# Fitting a Minibinder to Ribosomal Protein uL5

A phenylalanine sits in a lysine-rich loop of large ribosomal subunit protein uL5, and a 73-residue helical minibinder gathers several side chains around it. The binder also covers the neighboring strands and loops.

Target sequence: MAARLKEIYKDQVFKSLMERFKYKNVMEAPRLEKITINMGLGEAKDNAKLLETAIEELALISGQKPVVTKAKKSISNFKVRQGMPVGAKVTLRGDNMYEFADKFFNIALPRVRDFKGVSRNAFDGRGNYSIGIKEQLIFPEINFDKVDKIKGMNIVFTTTAKTDEEAQALLEFLGMPFEK

Starting binder: GPTVSEQLEQAKTQEEFKQLLEANIADFAELLEAFEDDDDPAGVLAAFIRGEMAEQGFENDNEFIARFLRRLQ

Modelled complex:
Amino acid sequence: MAARLKEIYKDQVFKSLMERFKYKNVMEAPRLEKITINMGLGEAKDNAKLLETAIEELALISGQKPVVTKAKKSISNFKVRQGMPVGAKVTLRGDNMYEFADKFFNIALPRVRDFKGVSRNAFDGRGNYSIGIKEQLIFPEINFDKVDKIKGMNIVFTTTAKTDEEAQALLEFLGMPFEK
Amino acid sequence: GPTVSEQLEQAKTQEEFKQLLEANIADFAELLEAFEDDDDPAGVLAAFIRGEMAEQGFENDNEFIARFLRRLQ
């Protein structure tokens, strides 16, 4: 079974991008390459229990086992020691990537309090989009009663687009709910 | 004096927190180097910053964080 958004990209979005940007070569049309999700521990970075819970929650949200992110050198101004866990990360590609994007655009984001769309100004100048989520609770897989702590998330949509304009069109056609 | 981490913990408003980020760009650039083995060091740093913001109950400001990270790179 192919992911819904993967089929929509092939059947509709690709053509819309070719028409809008007048690409001469089919390889020029931007694609979603990967989604990277990071959960940071904040002040709880020394708490092994919170790390374990973050890994479990991120696995539920993404459908993929996370890896621990660690500092490779000590930075005393931030109380970070070499080898210290600072968070958990997943990198989603292929069907998992499209399934997450579908859930994120259509289920999770609408749960954000007073949601009015995501910013158009969070592109990096290279066709990649970054968005922060204050609370992991917006994801349906997270059981409110079992949450030990609210954990912030950073989600990066990496695309093959060469410009932010093309990346924005790609994400918008895939259903990302940008502010008006 | 207090570490950047201690100053961030003591920020009482979101605007004070953001001012601390901007005032300490060089320190955050050094912290970013601690994640340079990752295929997305900026994303790790962003999650670190958002973890601090969540701890203190501050709202997300995706435009600010995106601009801040671009200044580090």

That phenylalanine is target Phe78, flanked by Ile75 and Asn77. All structures here are computed, as is every verdict on whether binding rises, falls or holds; nothing is measured. Each mutant is built on and compared with the baseline, the best design so far.

## The acidic loop and helix 2

Under D38N, interaction with the target is predicted to be essentially unaffected. Binder Asp38, in the loop after helix 2, forms a salt bridge with target Lys89. Asparagine instead touches target Thr69 and hydrogen-bonds to the Lys70 backbone, which may compensate. The starting design remains the baseline.

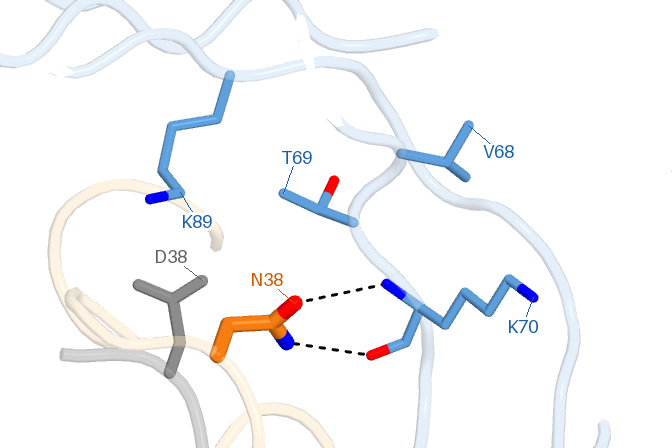
D38N beside target Thr69, Lys70 and Lys89, with the old side chain gray, the new one orange and target residues blue. The close-ups each come from a single predicted structure, whose polar contacts are dashed; the text goes by what most predictions agree on, which may be fewer bonds.

For D27V/V44L, the computed effect on binding is strongly unfavorable. In helix 2, valine cannot keep the hydrogen bond from binder Asp27 to target Asn77. In helix 3, Leu44 retains target Thr69 and also reaches Val86. Either the lost bond or crowding by leucine could be responsible.

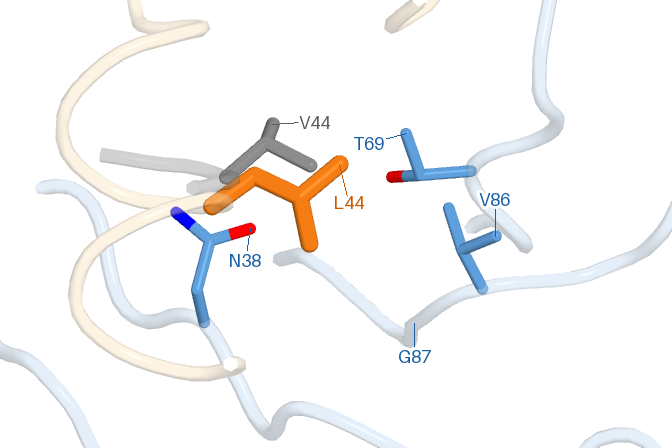
V44L near target Thr69 and Val86.

E36I/D39N appears detrimental to predicted binding. Binder Glu36 gives up its salt bridge to target Lys72, and binder Asp39 those to target Lys34 and Lys89. Removing these loop charges probably makes a poorer match for the basic surface.

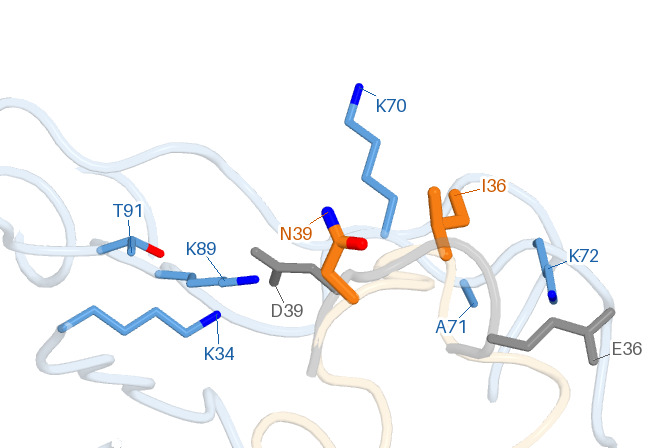
E36I/D39N with target Lys34, Lys72 and Lys89.

## Helices 1, 3 and 4

When E9K/G51Q is introduced, modelled binding improves. Binder Gly51, in helix 3, only grazes the target, whereas glutamine rests against target Gly40 and hydrogen-bonds to the Gly152 backbone. An amide suits a surface where glycines leave the main chain accessible. In helix 1, Lys9 forfeits a salt bridge to target Lys79. This mutant alone cannot apportion the credit, and both replacements enter the baseline.

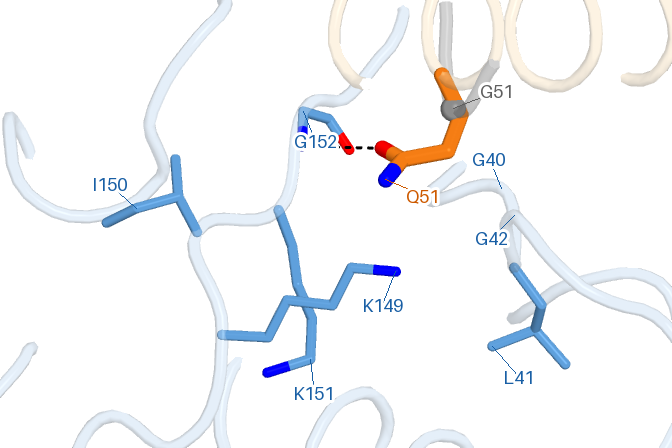
G51Q among target Gly40, Gly42 and Gly152.

Under D37Q/E63S, the interaction is expected to stay about the same. Binder Asp37 has only a marginal contact with target Lys72 to lose. In helix 4, Ser63 drops hydrogen bonds to target Ser119 and Asn121 but also removes a negative charge near target Glu179, so the effects may cancel. Neither replacement is kept.

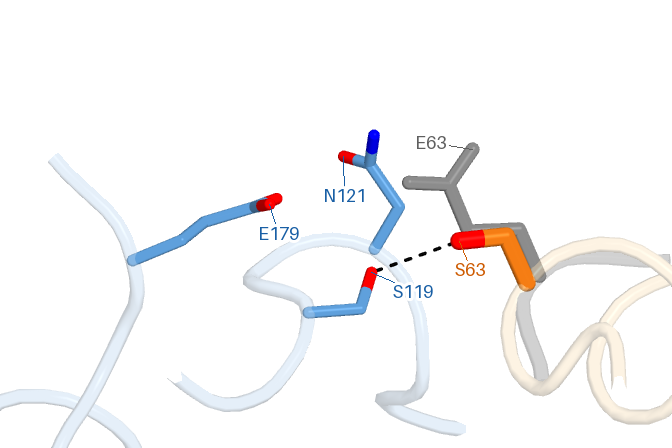
E63S with target Ser119, Asn121 and Glu179.

The predicted effect of V4H/A47T is strongly unfavorable. With histidine at position 4, the start of helix 1 loses some of its hydrogen bonding to target Asn77. Binder Ala47 lies against target Asn38, and threonine extends the contact to Met39. A branched side chain may be too bulky so close to a strand.

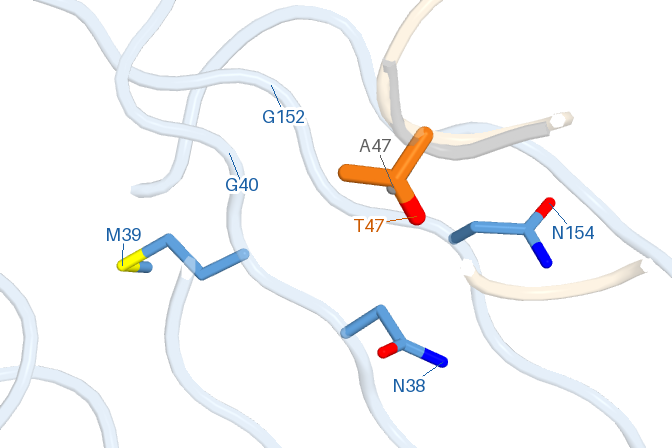
A47T against target Asn38 and Met39.

## Around the Phe78 loop

E30F/E52D appears detrimental to binding in the model. Binder Glu30 lies along target Ile75, which phenylalanine scarcely reaches, and binder Asp52 loses a faint contact with target Gly42. The pose shifts, loosening the binder's N-terminal contacts with target Asn77. A more hydrophobic side chain does not guarantee closer packing.

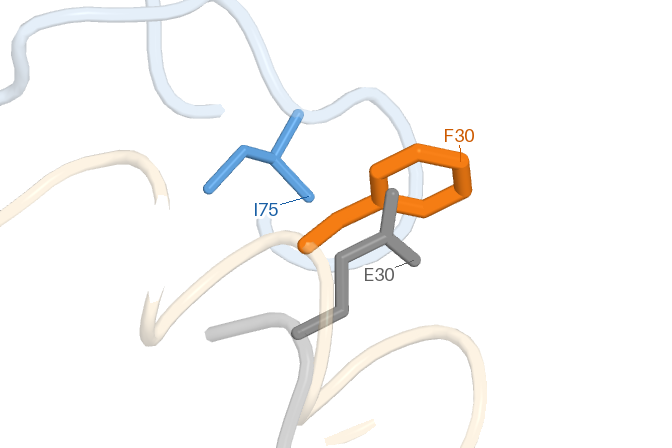
E30F beside target Ile75.

When F28W/R50S is introduced, predicted binding weakens. Binder Trp28 still meets target Phe78. Serine, however, is too short to reproduce the way binder Arg50 lies across target Gly132 and hydrogen-bonds to Asn154. That loss is a plausible cause, although the larger ring may contribute.

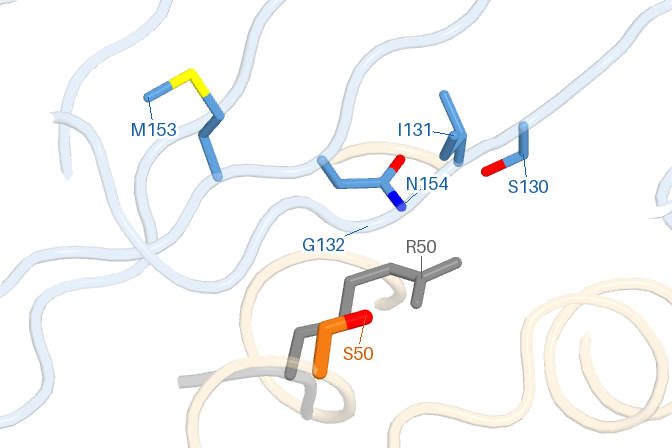
R50S near target Gly132 and Asn154.

Under V4I/F35K, the interaction is predicted to be strongly disfavored. In the baseline, binder Val4 touches target Asn77 and Phe78, while binder Phe35 covers target Ala71 and Val86. Placing a charge on this last, nonpolar patch could be costly, but the mutant cannot be positioned reliably enough to tell.

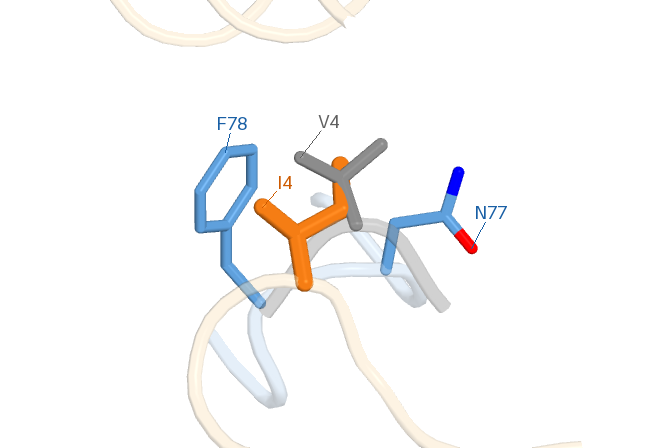
V4I with target Asn77 and Phe78.

For D27F/A66L, the computed effect is unfavorable. Binder Phe27 gains contact with target Ile75 but loses the hydrogen bond to Asn77, and binder Val4 loses its own bonds to that asparagine. In helix 4, Leu66 adds target Ser130 to its contact with Ala122. The extra packing seems not to repay the disrupted polar network.

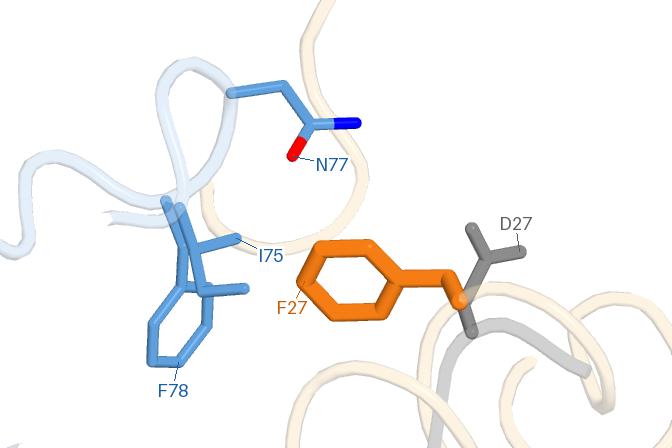
D27F among target Ile75, Asn77 and Phe78.

## The strands and their bordering loops

N60P appears inconsequential for predicted binding. The binder loop trades a hydrogen bond to the backbone of target Gly132 for a proline contact with target Lys134, suggesting that this bond is replaceable. The baseline keeps Asn60.

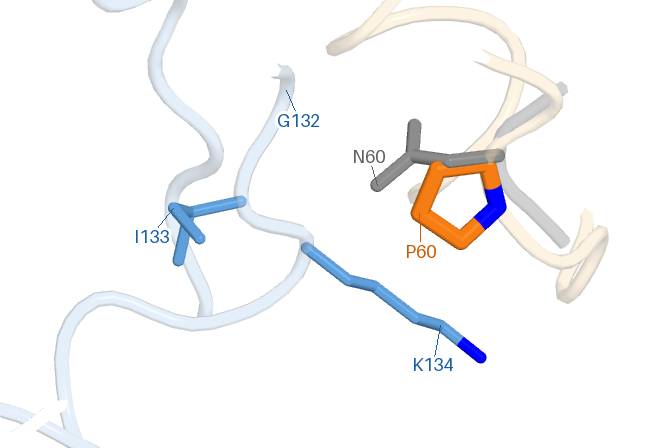
N60P beside target Gly132 and Lys134.

When Q51G/N62D is introduced, modelled binding is left essentially unchanged. Returning binder position 51 to glycine removes its contacts with target Gly40 and Gly152. In helix 4, Asp62 touches target Ile131 and bonds to the Gly132 backbone, just as asparagine does. The replacements could each be neutral or could offset one another, and the pair is not adopted.

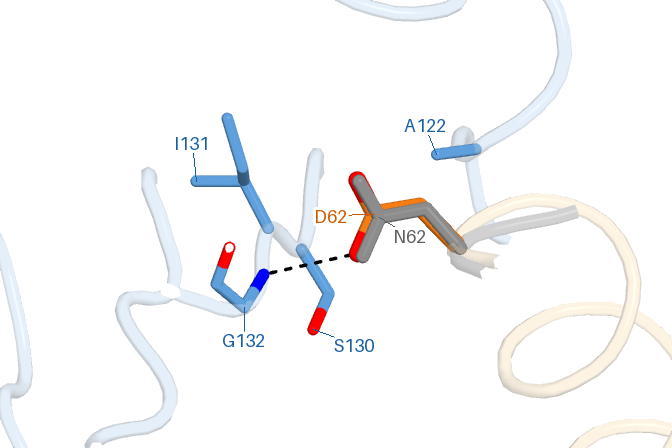
N62D with target Ile131 and Gly132.

Under T3H/A47N, the interaction is expected to be strongly disfavored. Binder His3 preserves threonine's contact with target Asn77, while binder Asn47 reaches beyond target Asn38 to Met39. The parallel with A47T suggests limited room at position 47, although neither replacement is tested alone.

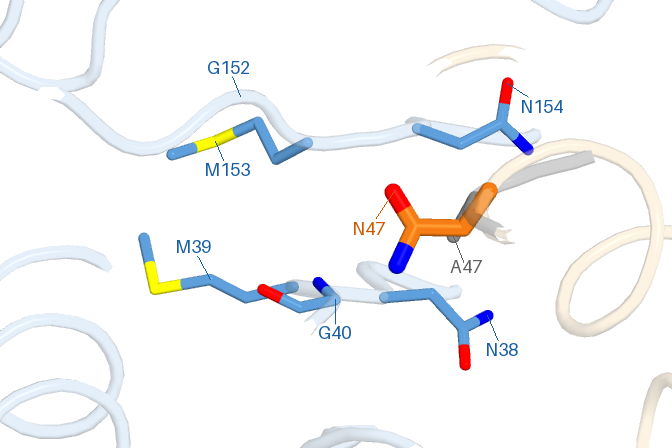
A47N against target Asn38 and Met39.

## Across helices 2, 3 and 4

The predicted effect of E30I/D40G is strongly unfavorable. In the baseline, binder Glu30 contacts target Ile75, and binder Asp40 brushes target Thr36 and Val156. No dependable structure of the mutant complex emerges, so contacts cannot explain the result. Branching in the helix and added flexibility in the loop are both possible causes.

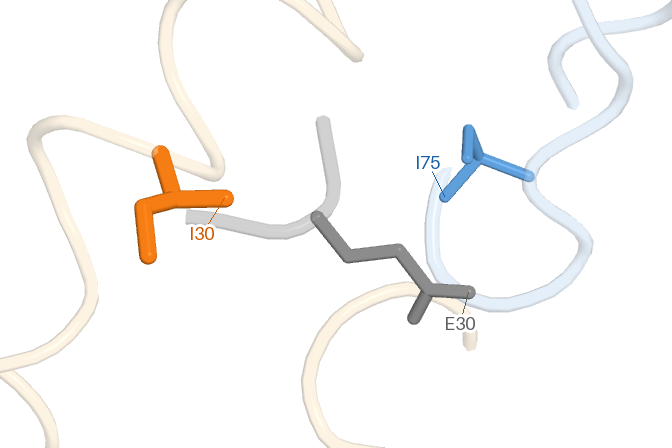
E30I beside target Ile75, with the mutant laid onto the earlier design's pose.

F28E/R50Q appears highly detrimental to computed binding. Binder Gln50 keeps the hydrogen bond to target Asn154 but no longer reaches Gly132. Binder Glu28 puts a carboxylate beside target Phe78, and binder Phe48 loses contact with that ring. A spoiled hydrophobic cluster is a likely explanation, though the replacements are not separated.

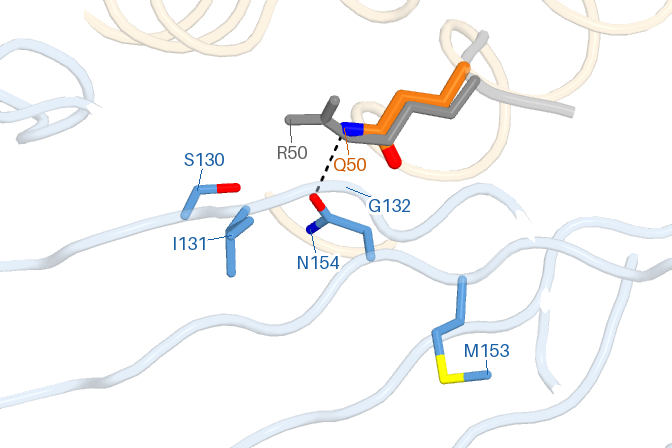
R50Q near target Gly132 and Asn154.

When N62D is introduced alone, predicted binding improves, and the mutant becomes the baseline. Binder Asp62 keeps asparagine's contacts with target Ile131 and Gly132, so these do not explain the gain; its charge may suit the generally basic site. This mutant differs from Q51G/N62D only in retaining Gln51. The glutamine therefore seems useful alongside Asp62, even though its hydrogen bond to target Gly152 is lost here.

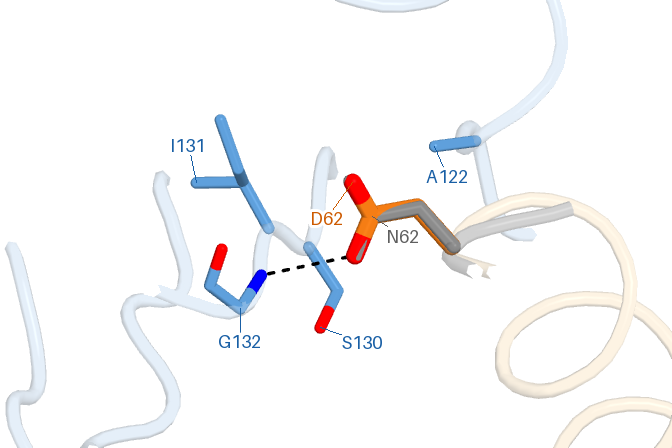
N62D among target Ala122, Ser130, Ile131 and Gly132.

Under E33D/A47G, the interaction is predicted to be disfavored. Binder Asp33 retains the salt bridge to target Lys73 and adds a backbone hydrogen bond with Lys72. Binder Gly47 exchanges its packing against target Asn38 for a backbone bond with target Gly40, while binder Leu31 loses target Ile75. Poorer packing, or glycine's weak preference for helices, may outweigh the new bonds.

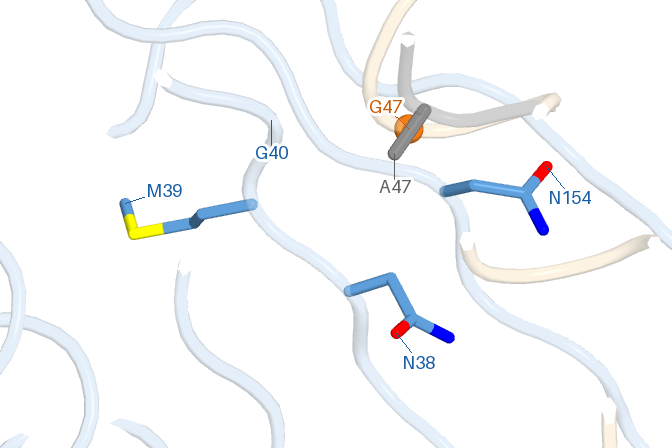
A47G near target Asn38 and Gly40.

## The whole interface

The best design overall carries E9K/G51Q/N62D. It has a confidently modelled interface and is predicted to bind better than the starting binder.

Final binder: GPTVSEQLKQAKTQEEFKQLLEANIADFAELLEAFEDDDDPAGVLAAFIRQEMAEQGFENDDEFIARFLRRLQ

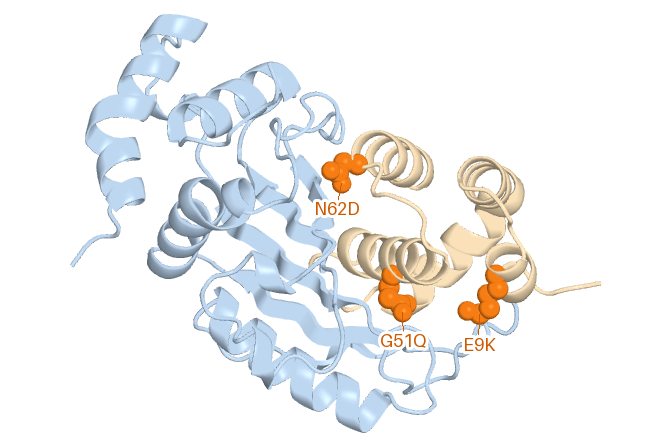
The final complex, with the target pale blue, the binder pale orange and the side chains that differ from the start as orange spheres.

Most mutants combine replacements, so preferences at single positions remain inferences. The predictions favor nonpolar binder residues around the target's phenylalanine loop: Phe28 and Leu31 against target Phe78, and Phe35 over target Ala71 and Val86. They also favor hydrogen bonds to target Asn77 from binder Asp27 and the backbone of Val4 and Ser5, with binder Glu30 left beside target Ile75.

Along the strands, the favored binder has a small alanine at 47, a long arginine at 50 reaching target Asn154, a glutamine at 51 beside target Gly40 and an aspartate at 62 beside target Gly132. Its loop after helix 2 stays acidic opposite the target's lysines, although positions 37 and 38 tolerate neutral amides. The changes to avoid are charges in the hydrophobic contacts, nonpolar replacements at 27 or 30, added bulk at 47, and the joint loss of the acids at 36 and 39.